# Tuning an antibody against a halobacterial Amphi-Trp protein

The target is an Amphi-Trp domain-containing protein from Halobacteria.

Target sequence, possibly a single domain of the protein: MTTDEDTTASAVTVSYRPATERVRQELQTPSYRGYLRKAQRGRVAVGDEWSEFVSCGCGTTEDVELRVERIEGGSAIGTETAFEFVSRTEPRA

Starting antibody Fv, with heavy chain (HC) and light chain (LC) each numbered sequentially: VH: EVQLVESGGGLVQPGGSLRLSCAASGFTIRNADIHWVRQAPGKGLEWVARINPYDGSTRYADSVKGRFTISADTSKNTAYLQMNSLRAEDTAVYYCARTKQYPHIPSTEFDYWGQGTLVTVSS VL: DIQMTQSPSSLSASVGDRVTITCRASQDIISKVSGLVAWYQQKPGKAPKLLIYWADTLQSGVPSRFSGSGSGTDFTLTISSLQPEDFATYYCQQFYNYRWTFGQGTKVEIK

A model of the two together, with the target as the first chain:
Amino acid sequence: MTTDEDTTASAVTVSYRPATERVRQELQTPSYRGYLRKAQRGRVAVGDEWSEFVSCGCGTTEDVELRVERIEGGSAIGTETAFEFVSRTEPRA
Amino acid sequence: EVQLVESGGGLVQPGGSLRLSCAASGFTIRNADIHWVRQAPGKGLEWVARINPYDGSTRYADSVKGRFTISADTSKNTAYLQMNSLRAEDTAVYYCARTKQYPHIPSTEFDYWGQGTLVTVSS
Amino acid sequence: DIQMTQSPSSLSASVGDRVTITCRASQDIISKVSGLVAWYQQKPGKAPKLLIYWADTLQSGVPSRFSGSGSGTDFTLTISSLQPEDFATYYCQQFYNYRWTFGQGTKVEIK
């Protein structure tokens, strides 16, 4: 499957856990989204799991598990890729 | 200005225990992730453990999981590495290090390191 | 788990030479590898010193003869004109799945 190889996705929907207020707020920042585009640049697939973290104003990090739920307009994350974040609503089995 | 000073290294027999300290100055450790990284004599760097001193969460390398415990005492501005069931392969210089700091951008690299403390595990 | 393999393991070079060190993340796992790599310099008896972060960004105070590049699984550190103080061991470092992994190191020696 090579038809959209190296084509930049216009949007990627990413689910996150845990859904704390700090995580939710940090994921919304333009700085974090820019970081994520750089850190996860390249080929992306639905179901990919990213062991990531967010920074807080206090200087430490909180771990966050991200998962790719949907990809639009391409097959790779690039500098123009938009993120949509949705919390995961159930605990893992 | 920012400094990390390790202490507590020494000679210990296999199966023994040792506690390392990492005293921080020039910043408050509650505000930075703290790591231990070790280097066996003549060998490369190996990450050992991380703590977030703000909430106490920890991560460990598989090679030490179950035997080592990282902790922090923010009132003393100090992190610790409790090493139990020591083996010859744990012989190394142990560095503590902190992650580089950015607003709203997490960081995975270490901008300040201590000078290290030697742990020798030998009969 | 990621393995980081540096090439070469050692090299001999003269002052003024251009030196290139590569770092490759293993592909024997299925998981995605972060595109963020750091490079460190270490001299005997000293702690490592951060040179490059985020694959290509120079740490404050590091001479501009050092540069980094790469993405995906392949990264390079370049010293454009080797100086006497650059003889050291260099390590790449990656973050993946809440683990910090270093390459095995590249020793740069004076010829």

Nothing here has been measured in a lab: the structures and the effects on binding are all computed predictions.

## 1. HC S107N/LC S34D

HC Ser107 in CDR-H3 only grazes target Phe53, and LC Ser34 in CDR-L1 sits just within reach of target Ala39. Would the HC S107N/LC S34D variant be expected to bind more weakly than the starting design, or more strongly?

Result: Far more weakly, most likely. The variant has no reliable predicted pose, so its contacts cannot explain the loss. One or both sites may need a small side chain. The starting design remains the current lead.

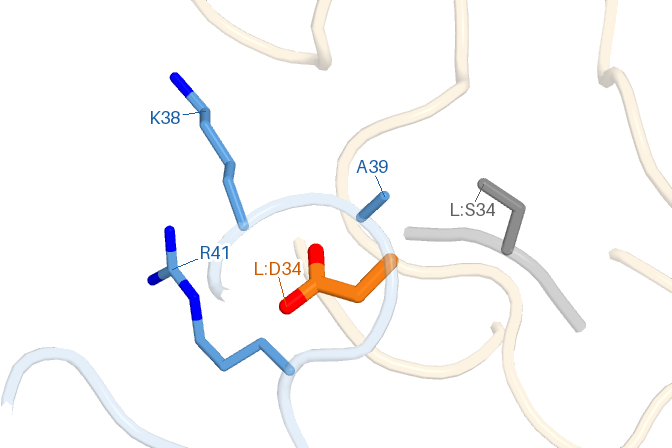
LC S34D near target Lys38, Ala39 and Arg41, with the variant laid onto the earlier pose, the old side chain gray, the new one orange and target residues blue. These views use one predicted model apiece and draw its polar contacts as dashes; the discussion ignores those that don't recur across predictions.

## 2. LC S31G

LC Ser31 in CDR-L1 makes no lasting contact with the target. Where does the S31G variant land relative to the current lead?

Result: Above it in predicted binding. LC Gly31 forms a backbone-to-backbone hydrogen bond with target Arg43, and LC Asn97 gains a hydrogen bond to target Gln40. Glycine can adopt backbone angles that other residues find costly, which may help the loop settle against the target. S31G is carried forward.

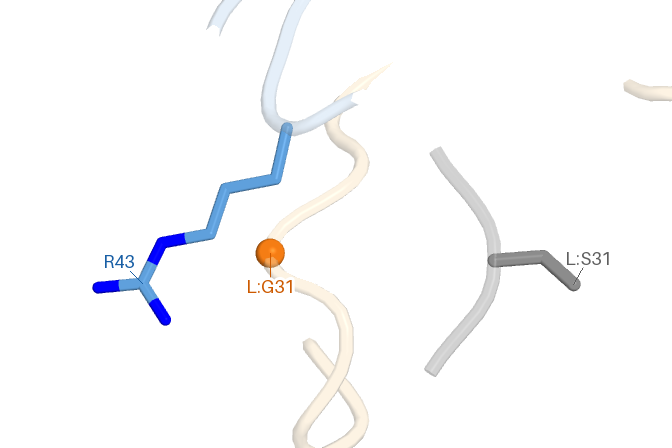
LC S31G beside target Arg43, with the earlier binder laid onto the variant's pose.

## 3. LC Y98L

LC Tyr98 in CDR-L3 rests against target Ser51, Phe53 and Asp63, and hydrogen-bonds to that aspartate. Before Y98L goes on an order sheet, is it predicted to hurt binding?

Result: No, it is predicted to help. LC Leu98 touches the same residues plus target Glu52, and LC Asn97 now leans on target Ser51. The tyrosine's hydrogen bond disappears, as does one between HC Arg50 and target Thr61. A snugger fit of the smaller side chain may outweigh those losses. Y98L joins the current lead.

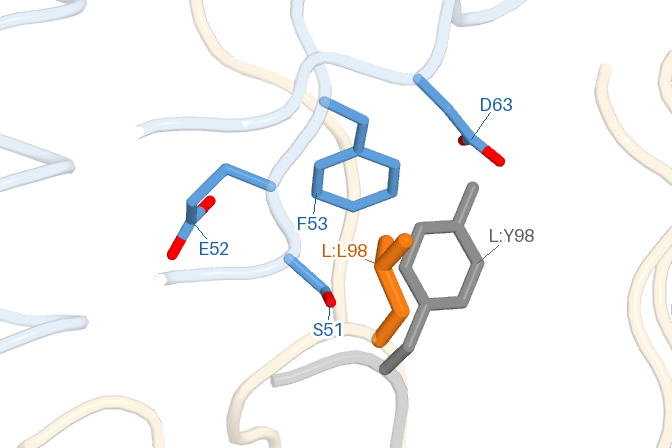
LC Y98L with target Ser51, Glu52, Phe53 and Asp63.

## 4. HC N52L

HC Asn52 in CDR-H2 hydrogen-bonds to target Thr60 and to the backbone of target Thr61. Would the N52L variant bind more weakly than the current lead, or more strongly?

Result: Probably neither; the predictions are roughly equal. HC Leu52 merely brushes the target from Thr60 to Asp63. Meanwhile HC Asn31, Ala32 and Asp33 pick up hydrogen bonds to target Thr60, possibly compensating for the missing amide. The asparagine stays.

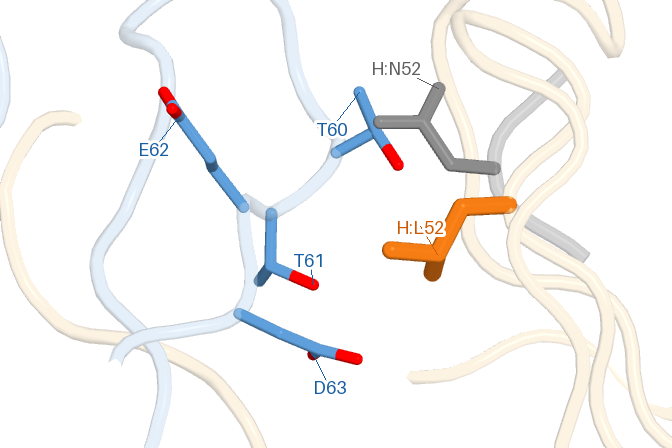
HC N52L with target Thr60, Thr61, Glu62 and Asp63.

## 5. LC Y96K

LC Tyr96 in CDR-L3 makes glancing contact with target Ala39 and Gln40. Where does the Y96K variant land relative to the current lead?

Result: Below it, as modelled. LC Lys96 only skims target Ala39. The bond between LC Gly31 and target Arg43 is lost, along with the contact between LC Asn97 and target Ser51. Lysine seems to unsettle the nearby loops without finding a partner of its own, and it is not kept.

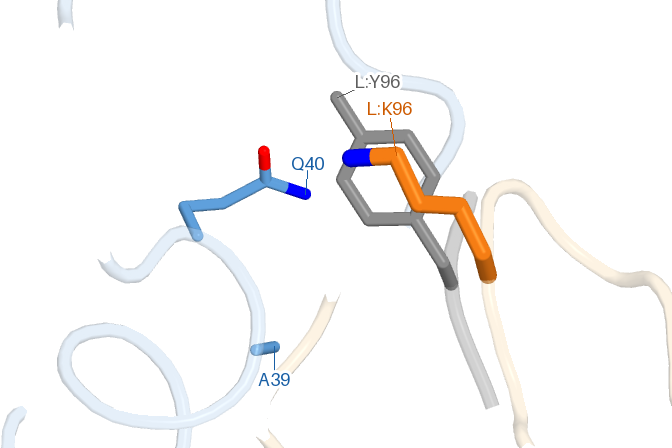
LC Y96K with target Ala39 and Gln40.

## 6. HC R59Y/LC K32H

HC Arg59 in CDR-H2 forms a salt bridge with target Asp63. LC Lys32 in CDR-L1 lies against target Gln40 and hydrogen-bonds to the target backbone at Gln40 and Arg43. Is HC R59Y/LC K32H expected to hurt binding?

Result: Yes, predicted binding suffers badly. HC Tyr59 replaces the salt bridge with a hydrogen bond, while LC His32 keeps the bond to target Arg43 but loses the one to Gln40. HC contacts around target Thr60 also rearrange. Losing positive charge near an acidic target could be responsible, though neither substitution is tested alone. Both are dropped.

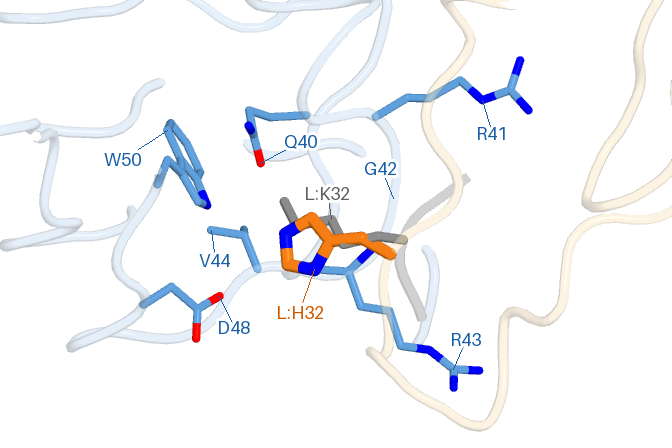
LC K32H with target Gln40, Arg41, Gly42, Arg43, Val44, Asp48 and Trp50.

## 7. LC V33I

LC Val33 in CDR-L1 nestles against target Arg41 and hydrogen-bonds to it through its own backbone. Would the V33I variant bind more weakly or more strongly?

Result: Probably neither; computed binding is about the same. LC Ile33 preserves the hydrogen bonds but loses the packing, which suggests that the backbone does most of the work here. The current lead keeps valine.

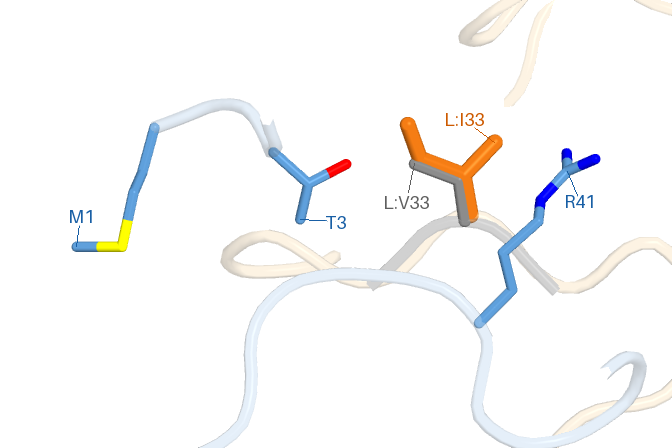
LC V33I with target Met1, Thr3 and Arg41.

## 8. HC D33W/LC Y96R

HC Asp33 in CDR-H1 touches target Thr60 and Thr61, hydrogen-bonding to the latter's side chain and backbone. LC Tyr96 still grazes target Ala39 and Gln40. Where does HC D33W/LC Y96R land relative to the current lead?

Result: Above it, according to the prediction. HC Trp33 lies against target Phe53 and Thr61 and keeps a hydrogen bond to the threonine. LC Arg96 hydrogen-bonds to target Gln40, which lysine did not do, and HC Asn31 gains bonds to the target backbone at Cys58 and Gly59. The gain may come from tryptophan's broad ring, arginine's polar reach, or both. The pair is carried forward.

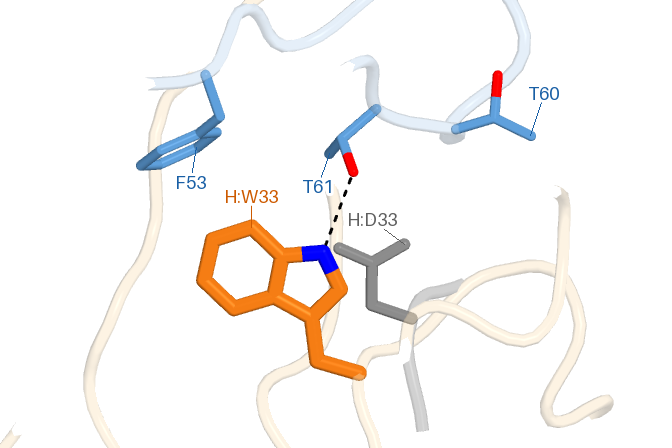
HC D33W with target Phe53, Thr60 and Thr61.

## 9. HC R59S/LC I29W

HC Arg59 now forms salt bridges with target Asp63 and Glu65 and a hydrogen bond with target Ser51. LC Ile29 in CDR-L1 just reaches target Arg43. Before HC R59S/LC I29W is ordered, should we expect it to hurt binding?

Result: No, it is predicted to be essentially neutral. Neither new residue holds on to the target, while LC Arg96 gains contacts with target Gln40 and Arg41. The HC Arg59 salt bridges may be worth little, as is common for ion pairs exposed to water, or those gains may offset their loss. The current lead is unchanged.

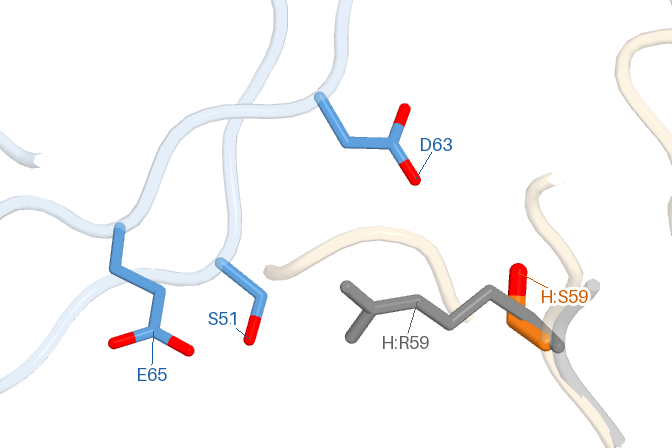
HC R59S with target Ser51, Asp63 and Glu65.

## 10. HC N52Y

In the current lead, HC Asn52 hydrogen-bonds to the side chain and backbone of target Thr61. Would the N52Y variant bind more weakly or more strongly?

Result: Much more weakly, the prediction says. HC Tyr52 presses on target Thr60 and Thr61 and retains the backbone bond. However, HC Arg50 loses its salt bridge with target Asp63, and HC Asn31 releases target Cys58 and Gly59. Leucine was tolerated before HC Trp33 arrived, so the bulkier ring may be crowding its neighbours. The substitution is dropped.

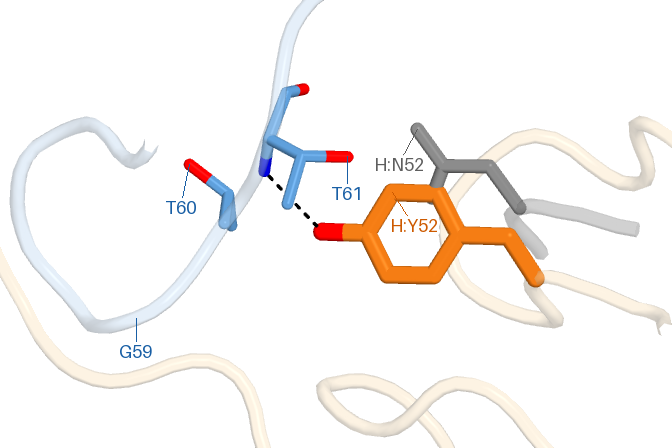
HC N52Y with target Gly59, Thr60 and Thr61.

## 11. HC S57G/P106N

HC Ser57 in CDR-H2 hydrogen-bonds to target Asp63, and HC Pro106 in CDR-H3 sits against target Tyr35 and Phe53. Where does S57G/P106N land relative to the current lead?

Result: On par in predicted binding. HC Gly57 loses touch with the target. HC Asn106 keeps the aromatic contacts and adds a hydrogen bond to the backbone of target Phe53. The effects may each be small, or they may cancel. Neither substitution is kept.

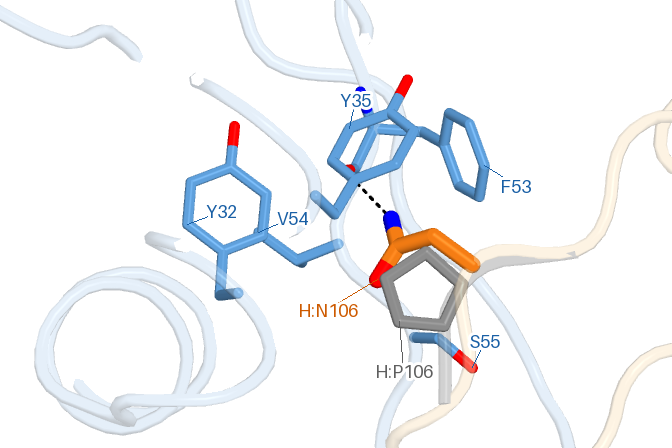
HC P106N with target Tyr32, Tyr35, Phe53, Val54 and Ser55.

## 12. HC N31D

HC Asn31 in CDR-H1 hydrogen-bonds to the target backbone at Cys58 and Gly59. Is N31D expected to hurt binding?

Result: No, modelled binding is essentially unchanged. HC Asp31 lacks the amide's hydrogen-bond donor and makes only faint contact with target Gly59. The lost bonds therefore seem to contribute little. The current lead retains asparagine.

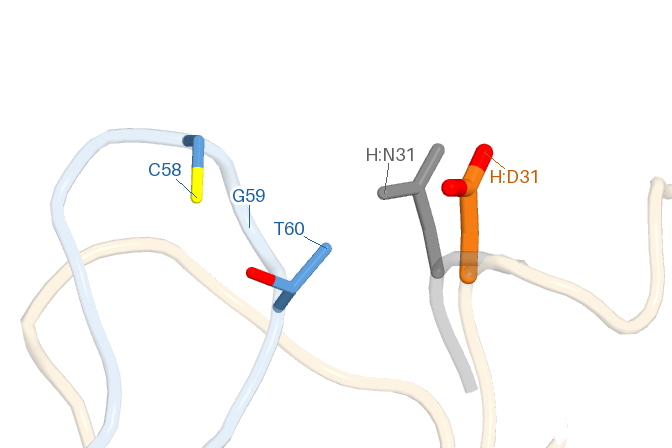
HC N31D with target Cys58, Gly59 and Thr60.

## 13. HC R50M

HC Arg50 in CDR-H2 forms a salt bridge with target Asp63. Would the R50M variant bind more weakly than the current lead, or more strongly?

Result: Far more weakly, as computed. HC Met50 finds no stable contact, the binder shifts on the target, and HC Trp33 loses its hydrogen bond to target Thr61. Methionine is long but uncharged, so the salt bridge probably anchors the pose. Arginine stays.

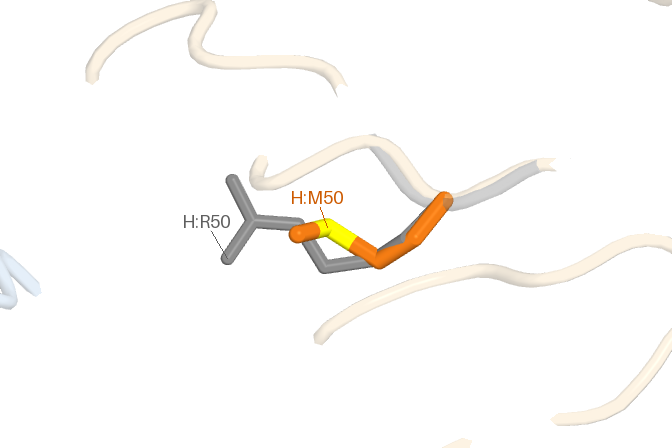
HC R50M, with the earlier binder laid onto the variant's pose and no target residue near enough to draw.

## 14. HC R50K/LC R96Q

HC Arg50 pairs with target Asp63, while LC Arg96 hydrogen-bonds to target Gln40. Where does HC R50K/LC R96Q land relative to the current lead?

Result: Below it in predicted binding. HC Lys50 scarcely reaches target Asp63, and LC Gln96 only brushes target Ala39. The salt bridge between LC Lys32 and target Asp48 also goes. Charge alone may not replace arginine's length and forked tip at HC position 50, but either substitution could explain the decline. Neither is carried forward.

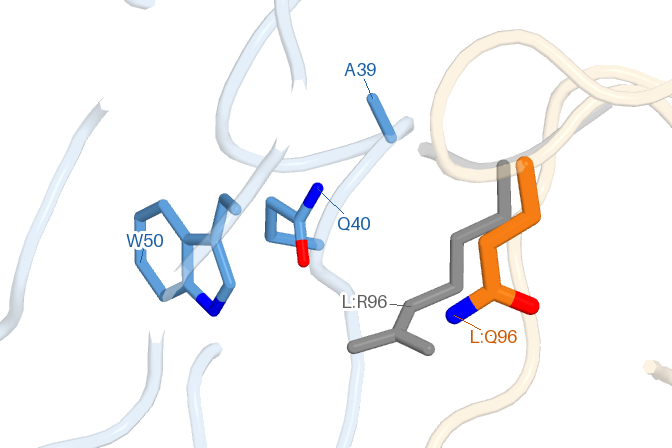
LC R96Q with target Ala39, Gln40 and Trp50.

## 15. HC N52V/S57R

HC Asn52 hydrogen-bonds to target Thr61, and HC Ser57 to target Asp63. Before N52V/S57R goes on an order sheet, is it predicted to hurt binding?

Result: Yes, predicted binding falls sharply. HC Val52 hardly meets target Thr61. HC Arg57 bonds to that residue's backbone and forms a salt bridge with target Asp63, but HC Asn31 and Tyr54 lose their hydrogen bonds to the target. Branched valine, bulky arginine or both may distort the loop's fit. The pair is dropped.

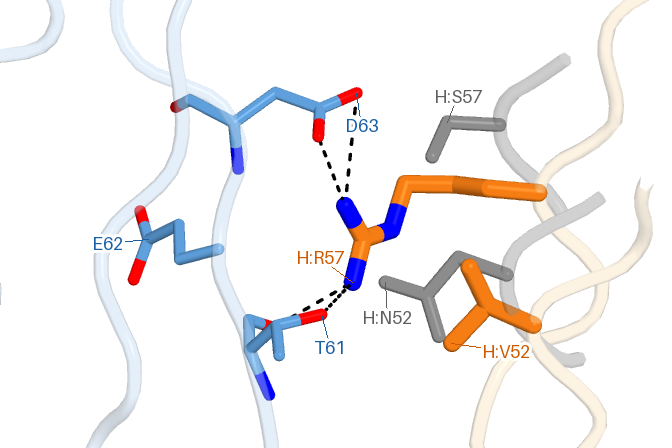
HC N52V/S57R with target Thr61, Glu62 and Asp63.

## What this target wants from a binder

The best design combines HC D33W with LC S31G/Y96R/Y98L and is predicted to bind far better than the starting antibody, with a confidently modelled interface.

Final sequence: VH: EVQLVESGGGLVQPGGSLRLSCAASGFTIRNAWIHWVRQAPGKGLEWVARINPYDGSTRYADSVKGRFTISADTSKNTAYLQMNSLRAEDTAVYYCARTKQYPHIPSTEFDYWGQGTLVTVSS VL: DIQMTQSPSSLSASVGDRVTITCRASQDIIGKVSGLVAWYQQKPGKAPKLLIYWADTLQSGVPSRFSGSGSGTDFTLTISSLQPEDFATYYCQQFRNLRWTFGQGTKVEIK

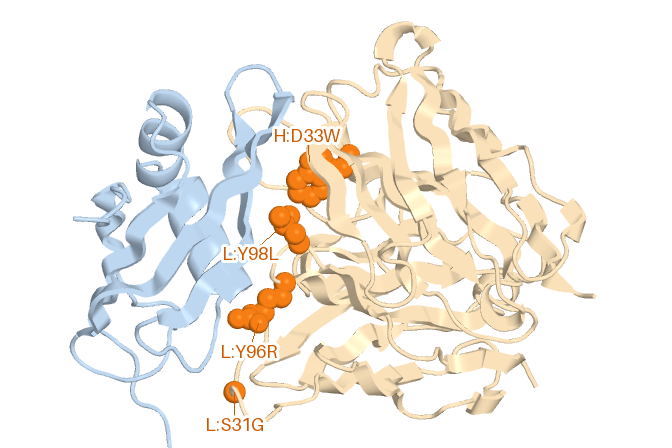
The final complex, with the target pale blue, the binder pale orange and side chains that differ from the start as orange spheres.

The predictions most clearly favor arginine at HC 50, facing target Asp63. They also favor flexible glycine at LC 31 against the backbone of target Arg43, and leucine over tyrosine at LC 98 beside target Ser51. A large aromatic at HC 33, covering target Phe53 and Thr61, and arginine at LC 96, reaching target Gln40, are favored as a pair.

Around these, HC Asn52 supplies a compact amide for target Thr61, while HC Pro106 and Thr108 and LC Leu36, Trp54 and Phe95 cover the patch around target Tyr35 and Phe53. HC 31 and LC 33 appear to tolerate conservative substitutions.

The predictions argue against removing the charge at HC 50, or placing tyrosine at HC 52 or lysine at LC 96. The pairs HC S107N/LC S34D, HC R59Y/LC K32H, HC R50K/LC R96Q and HC N52V/S57R are disfavored too. Even a new salt bridge to target Asp63 can accompany weaker predicted binding when the surrounding contacts give way.